The target is VapC, a bacterial ribonuclease. Its site is mostly helical, with adjoining loops, and mixes hydrophobic side chains with acidic residues and several arginines.

Target sequence: MLVIDASALVLAVVDTTSRGAAVRQQLLSGVAAPHLVDAECGQALRGLVHRGVLPADRAATSLAAARDLVVQRYPVAPLQSRAWELRDNLSFYNATYVALAEVLDARLLTADRRLATAPGPECPIDLA

The starting binder, a 123-residue nanobody: QVQLVESGGGLVQAGGSLRLSCAASGRTDSILEYGWFRQAPGKERESVAAILVVADLKHYADSVKGRFTISRDNSKNTVYLQMNSLKPEDTAVYYCAAYGIRSDMRGDDPDYWGQGTQVTVSS

The two are predicted to dock like this:
């Protein structure tokens, strides 16, 4: 069981290098995320379009692909208490992904090294 | 944890060329995108060119399109701005900037900035 955050999901749909290919390989068994992942992925892709570095039509295709890569979504409210416990080491957004991975007894995949090395999480965290 | 150092600025006649360099050091594998910005006296800082390194895609402001070229030498962790057919209105301080990979990816502003290098184009 693998939980994915927005950073790794964006790389999966945008990064055309071997790094992107490696991330996509890890997702073949399907991934889970909190519902907020869709908004974060959309915001990230919107930023790339707004800055002009990604064409809008490619971003739209990438957004649809990201939506389809996540096969199971979870509500955030039940994760709130555990995410709050992690607040001294993690942003609340990151803590939500960690809390989900812990509840599911799953690994968390992230592209953010700071999250991958943070103290507090009780789930394994893989760096994309 | 990423440092950016610009070089290559100077004084040049209109119609001339300059090549700016931005040497990146530190955790450069965490960089998603590099950009060149400029700020002329009395004006707001503006984007000039950008490169999305993970997809090798480039963007240029309309005012420099066809005259400026952004490029990257991965082996040297260096980003370049080749500026041709320079005009007096290109006079500005030029800044290298970078966007890092972050777990939430919510911000639109660069995470890292260089010190800037002056480009002056005389008529």
């Amino acid at each position: 069981m693998l939980v994915i955050d927005a950073s790794a999901l964006v790389l999966a749909v945008v990064d055309t290098t071997s790094r992107g290919a490696a991330v996509r390989q890890q997702l073949l068994s399907g991934v889970a995320a909190p519902h907020l992942v869709d908004a974060e992925c959309g915001q990230a892709l919107r930023g790339l379009v707004h800055r002009g570095v990604l064409p809008a039509d490619r971003a739209a295709t990438s957004l649809a692909a990201a939506r389809d890569l996540v096969v199971q979504r979870y509500p955030v409210a039940p994760l709130q208490s555990r995410a709050w416990e992690l607040r001294d080491n993690l942003s609340f957004y990151n803590a939500t992904y960690v809390a989900l991975a812990e509840v599911l007894d799953a690994r968390l995949l992230t592209a953010d090294r700071r999250l991958a090395t943070a103290p507090g999480p009780e789930c394994p965290i893989d760096l994309a | 944890q990423v440092q950016l150092v610009e070089s290559g600025g100077g004084l040049v006649q209109a119609g001339g060329s300059l090549r700016l360099s931005c040497a990146a050091s530190g955790r450069t594998d965490s960089i998603l995108e590099y950009g060149w910005f400029r700020q002329a006296p009395g004006k707001e800082r503006e984007s000039v060119a950008a490169i999305l390194v993970v997809a090798d895609l480039k963007h240029y402001a309309d005012s420099v399109k066809g005259r400026f070229t952004i490029s990257r030498d991965n082996s040297k962790n260096t980003v370049y701005l080749q500026m041709n057919s320079l005009k007096p209105e290109d006079t500005a301080v030029y800044y290298c900037a970078a966007y890092g990979i972050r777990s939430d990816m919510r911000g639109d502003d660069p995470d890292y900035w260089g010190q800037g290098t002056q480009v002056t184009v005389s008529s």

All structures and binding changes here are computed, and none has been checked by measurement. Residues are numbered sequentially along each chain, without an antibody scheme. Each step makes replacements in the binder and is compared with the reference, the best design so far.

Is changing leucine 52 to glycine, isoleucine 101 to phenylalanine and aspartate 104 to phenylalanine bad news for binding? Yes, predicted binding suffers badly. In the reference, Leu52 rests on the target's Val53, Ile101 meets its Ala111, and Asp104 grazes its Glu40. The variant cannot be placed reliably. Lost packing or crowding by the new rings could be responsible, and the starting design stays.

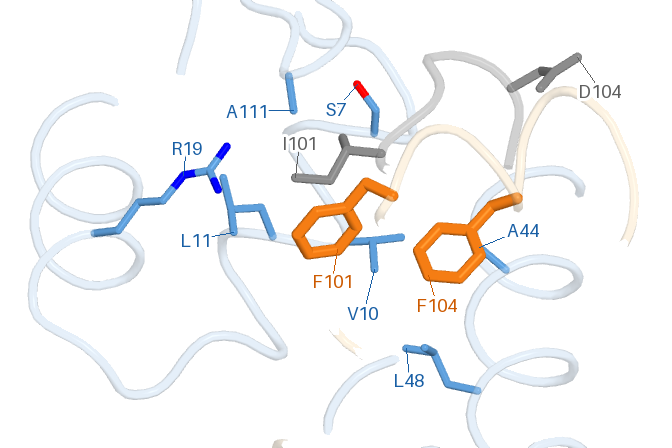
Isoleucine 101 and aspartate 104 to phenylalanine, with old side chains gray, new ones orange, and target residues including Val10, Leu11 and Ala111 blue. Here and below, any dashes link polar atoms that lie close in one sampled model; some don't hold up in repeat predictions, and the text doesn't count them.

What is the predicted effect of aspartate 29 to glycine, arginine 106 to lysine and aspartate 108 to glycine? Negative, and strongly so. Asp29 forms a salt bridge with the target's Arg113, Arg106 lies against its Tyr93, and Asp108 skims its Arg46, Gly47 and Arg51. No dependable complex emerges, perhaps because acids facing an arginine-rich surface are removed. The reference holds.

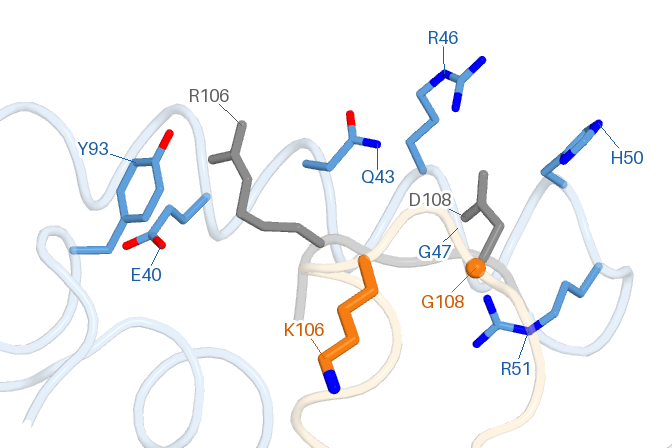
Arginine 106 to lysine and aspartate 108 to glycine, overlaid on the earlier pose, with target Arg46, Arg51 and Tyr93.

Imagine changing isoleucine 101 to valine, aspartate 104 to tyrosine and aspartate 108 to glutamate: how would affinity compare? It is predicted to be far lower, so the reference stays. Ile101 sits against the target's Ala111, while both aspartates make only glancing contact. The variant's placement is uncertain, and those modest contacts do not explain so large a drop.

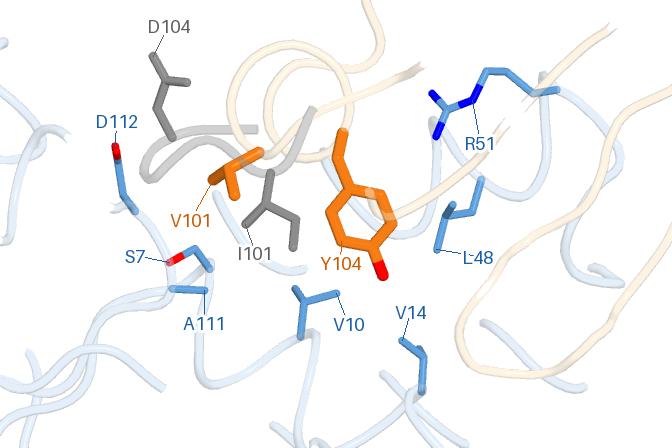
Isoleucine 101 to valine and aspartate 104 to tyrosine, with target Val10, Ala111 and Asp112.

Is binding preserved with lysine 58 to threonine, methionine 105 to tryptophan and arginine 106 to histidine? It is predicted to be preserved and improved, and this becomes the reference. Position 58 has no lasting target contact either way. Met105 nestles against the target's Ser7, Val10 and Ala44, whereas Trp105 only brushes its Glu40 and Gln43. Position 106 trades packing on the target's Tyr93 for a light touch on Gln43.

The gains lie elsewhere: Asp29 makes a backbone hydrogen bond with the target's Arg19, Ile101 reaches its Leu11, and Asp104 hydrogen-bonds to its Ser91. The binder may settle differently, but no single replacement can take the credit.

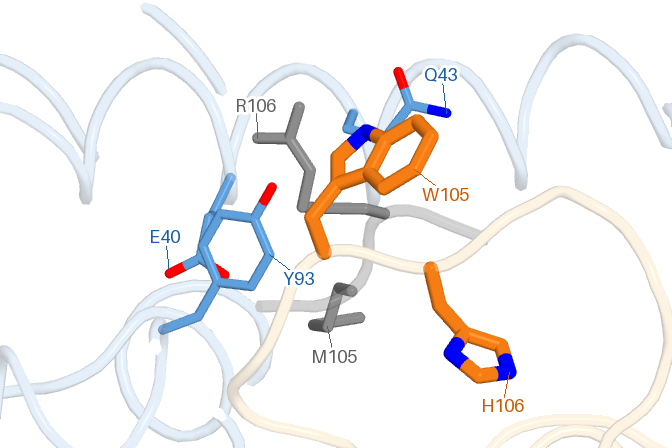
Methionine 105 to tryptophan and arginine 106 to histidine, with the old binder overlaid on the new pose beside target Glu40, Gln43 and Tyr93.

Would you agree that arginine 27 to glutamine, tyrosine 99 to aspartate and aspartate 104 to arginine make a better binder? Disagree; modelled binding is far worse, and the reference stands. Arg27 leans on the target's Arg113 and Tyr99 on its Arg51, while Asp104 bonds to its Ser91 and touches Tyr93 and Asn94. The variant finds no convincing fit, possibly through losing the aromatic ring or reversing the charge at 104.

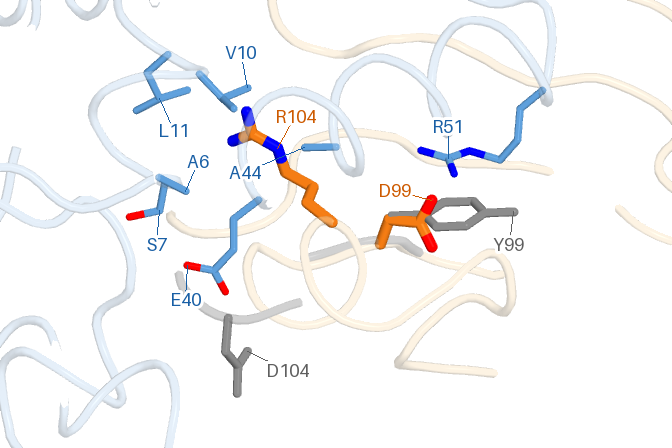
Aspartate 104 to arginine and tyrosine 99 to aspartate, overlaid on the earlier pose, with target Ser7, Glu40 and Arg51.

Do aspartate 29 to glycine and glutamate 33 to aspartate spell trouble? Yes, predicted binding falls sharply, and neither is kept. Gly29 retains the backbone bond to the target's Arg19 but cannot bridge to Arg113. The shorter Asp33 still pairs with the target's Arg51, yet stops packing against it and Val53. The binder's Leu32 gains contact with target Leu48, but His59 leaves target Val53 and Ser103 loses its hydrogen bonding to target Asp112. The losses apparently outweigh the gain.

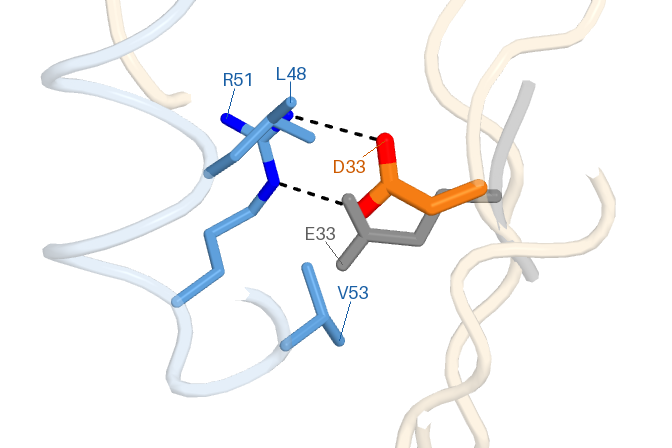
Glutamate 33 to aspartate, with target Leu48, Arg51 and Val53.

What verdict sums up the predicted effect of leucine 52 to tyrosine and alanine 55 to tyrosine? Negative, by a wide margin. Leu52 meets the target's Val53, and Ala55 just reaches its Val14 and Thr16. With the tyrosines no trustworthy arrangement appears, which may mean this loop, CDR2, lacks room for them. The reference is unchanged.

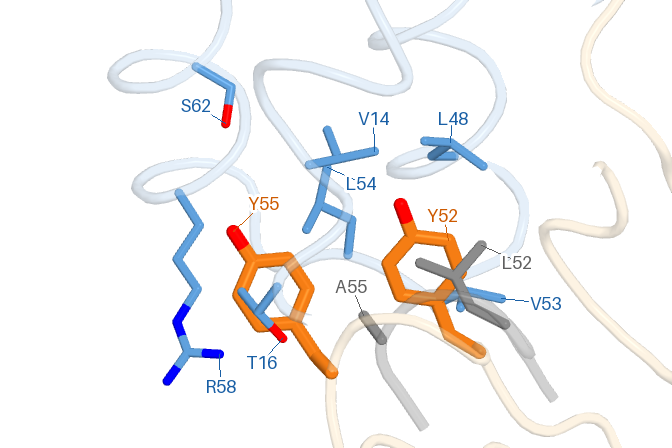
Alanine 55 and leucine 52 to tyrosine, with target Val14, Thr16 and Val53.

Picture leucine 52 to asparagine, alanine 55 to phenylalanine and leucine 57 to glutamine: where would affinity land? Far below the reference, by prediction, so these are dropped. Both leucines cover the target's Val53, and Leu57 also its Leu54. The variant has no reliable position. Polar amides probably suit this greasy patch poorly, though the bulk at 55 may also matter.

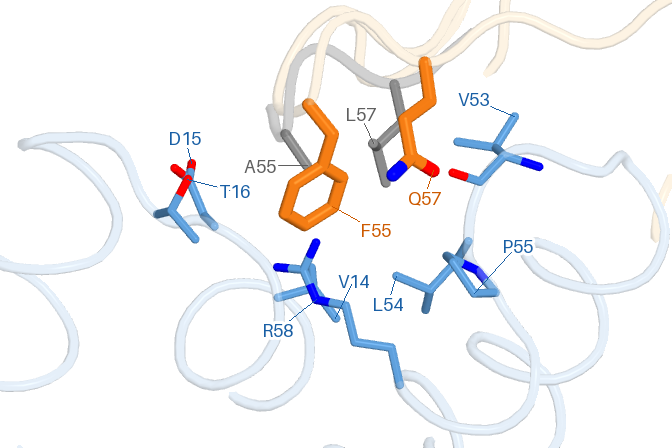
Alanine 55 to phenylalanine and leucine 57 to glutamine, with target Val14, Thr16, Val53 and Leu54.

Does binding survive valine 54 to glutamate? No, it is predicted to be greatly reduced, and valine stays. Val54 presses against the target's Asp15 and makes backbone hydrogen bonds with Thr16. Glutamate has the same backbone, yet gives no credible complex. A compact, nonpolar side chain may be what lets the two chains approach so closely.

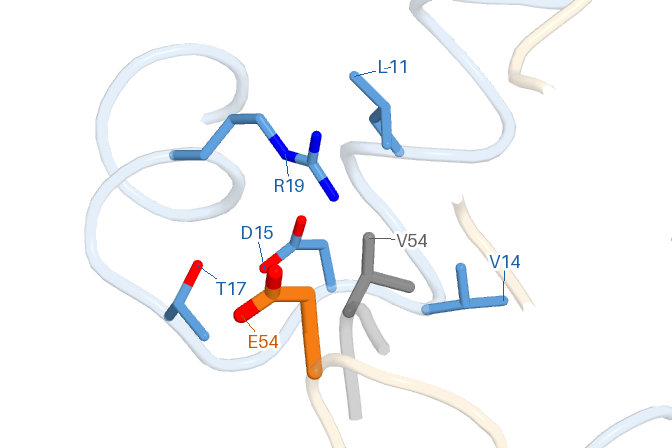
Valine 54 to glutamate, with target Val14, Asp15 and Arg19.

Suppose someone claims that arginine 102 to aspartate improves the binder: agree or disagree? Agree; it is predicted to bind better and becomes the reference. Arg102 only grazes the target's Ser7 and Asp112, whereas Asp102 packs against Asp112 despite their like charges. Leu52 gains the target's Leu54 and Ile101 its Val10, while the binder's Ser103 and Asp104 each lose some hydrogen bonding. Removing a positive charge near the target's Arg113 and Arg114 may help, but the contacts offer no clear explanation.

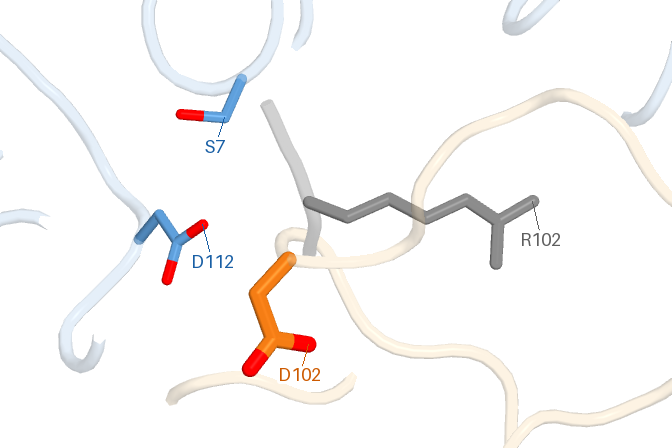
Arginine 102 to aspartate, with target Ser7 and Asp112.

Is it bad news to change aspartate 29 to leucine, leucine 52 to glycine and valine 54 to lysine? Yes, computed binding suffers heavily, and the reference holds. The variant gives up the acid paired with the target's Arg113, the leucine on its Val53 and Leu54, and the valine beside its Asp15. It cannot be positioned with confidence, and any of these losses could contribute.

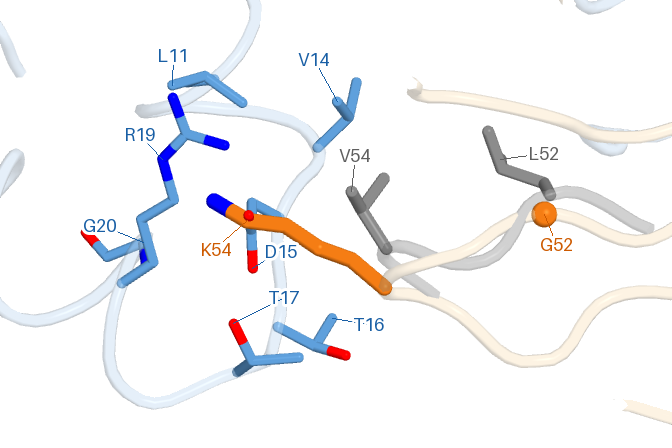
Valine 54 to lysine and leucine 52 to glycine, overlaid on the earlier pose, with target Val14, Asp15 and Thr16.

What effect do valine 54 to threonine and leucine 57 to proline have on predicted binding? Negative, severely so, and both are discarded. Val54 adjoins the target's Asp15 and Thr16, and Leu57 covers its Val53 and Leu54, but the variant has no clear placement. Threonine adds polarity at nearly the same size, and proline restricts the backbone; either might unsettle CDR2.

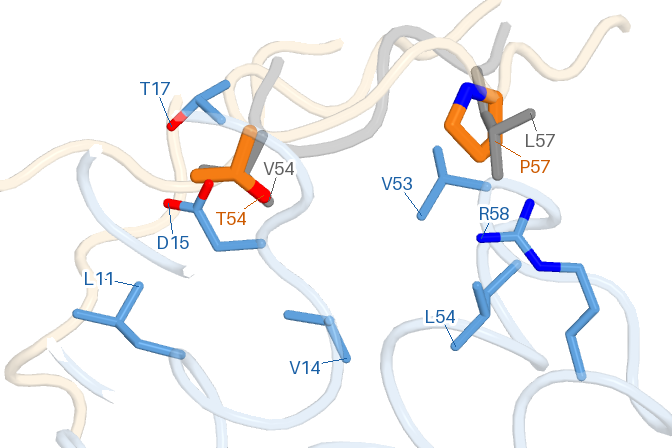
Valine 54 to threonine and leucine 57 to proline, with target Asp15, Val53 and Leu54.

Imagine aspartate 29 to glutamate, leucine 52 to serine and tyrosine 99 to leucine: how would affinity compare? It is expected to be much lower, so the reference remains. The original residues engage, respectively, the target's Arg19 and Arg113, its Val53 and Leu54, and its Arg51. No dependable fit replaces these contacts. Position 29 keeps its charge, so altered reach or lost packing is a likelier cause.

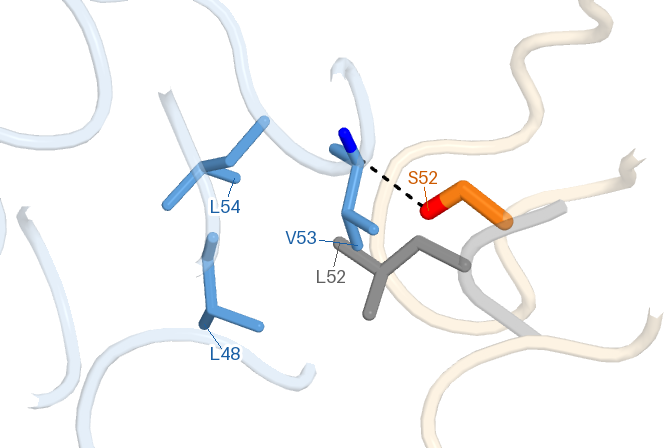
Leucine 52 to serine, with target Leu48, Val53 and Leu54.

Is binding preserved with arginine 27 to glycine and aspartate 108 to glutamate? Yes, predicted binding is essentially preserved, though without a gain the reference stays. Gly27 loses contact with the target's Arg113, shedding both packing and a like-charge encounter. The longer Glu108 forms a salt bridge with the target's Arg46, which Asp108 only skims, while Ile101 slips off its Val10. These changes may cancel out.

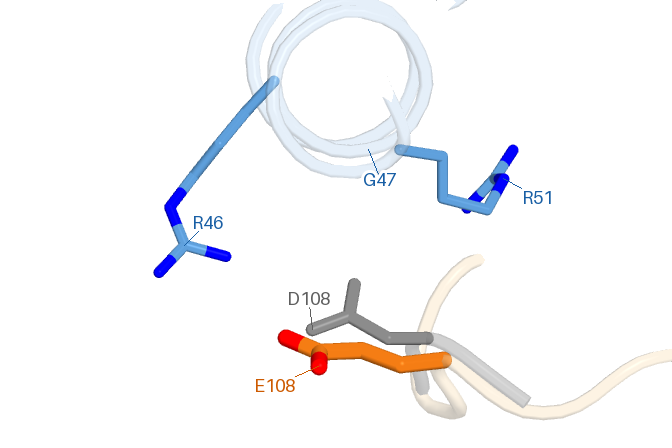
Aspartate 108 to glutamate, with target Arg46, Gly47 and Arg51.

Would you agree that tyrosine 34 to methionine and glycine 107 to asparagine give a better binder? Agree; predicted binding improves, and both are kept. Neither position holds a steady contact with the target before or after, and Leu52 loses its packing on the target's Leu54. The contacts do not explain the gain, though an indirect effect on loop shape is possible.

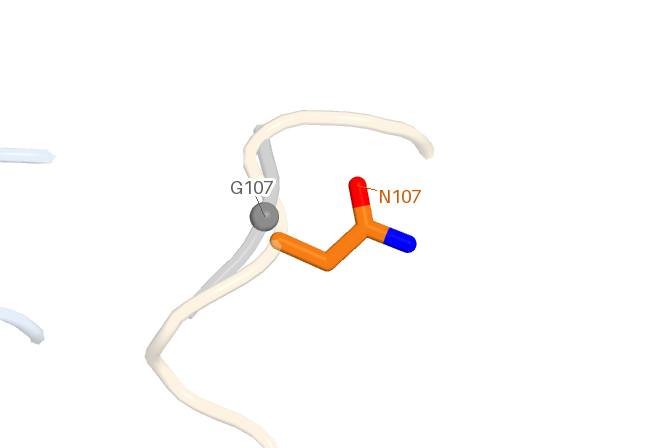
Glycine 107 to asparagine, with no target residue close enough to draw.

This design is the best overall, with a confidently modelled interface and far better predicted binding than the start. It carries Met34, Thr58, Asp102, Trp105, His106 and Asn107.

Final sequence: QVQLVESGGGLVQAGGSLRLSCAASGRTDSILEMGWFRQAPGKERESVAAILVVADLTHYADSVKGRFTISRDNSKNTVYLQMNSLKPEDTAVYYCAAYGIDSDWHNDDPDYWGQGTQVTVSS

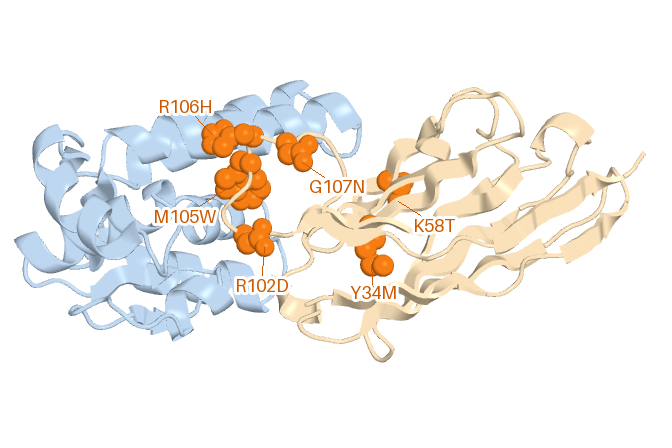
The whole final complex, with the target pale blue, the binder pale orange, and side chains that differ from the start as orange spheres.

Against this target, the predictions favor medium-sized aliphatic side chains in CDR2: Leu52 and Leu57 on the patch formed by the target's Leu48, Val53 and Leu54, and Val54 against its Val14 and Asp15, with backbone bonds to Thr16. They also favor acids that reach the target's arginines, Asp29 for Arg113 and Glu33 for Arg51, with the ring of the binder's Tyr99 against Arg51 too.

In CDR3, the favored model sets hydrophobic Ile101 among the target's Ser7, Val10, Leu11 and Ala111. Trp105 now packs against its Val10, Glu40, Gln43 and Ala44, and His106 hydrogen-bonds to its Tyr93. Only the preferences for aspartate over arginine at 102 and valine over glutamate at 54 rest on single replacements. With that caution, the predictions argue against making the CDR2 contacts polar, tiny or bulky, removing or shortening the acids at 29 and 33, and putting a large side chain at 104.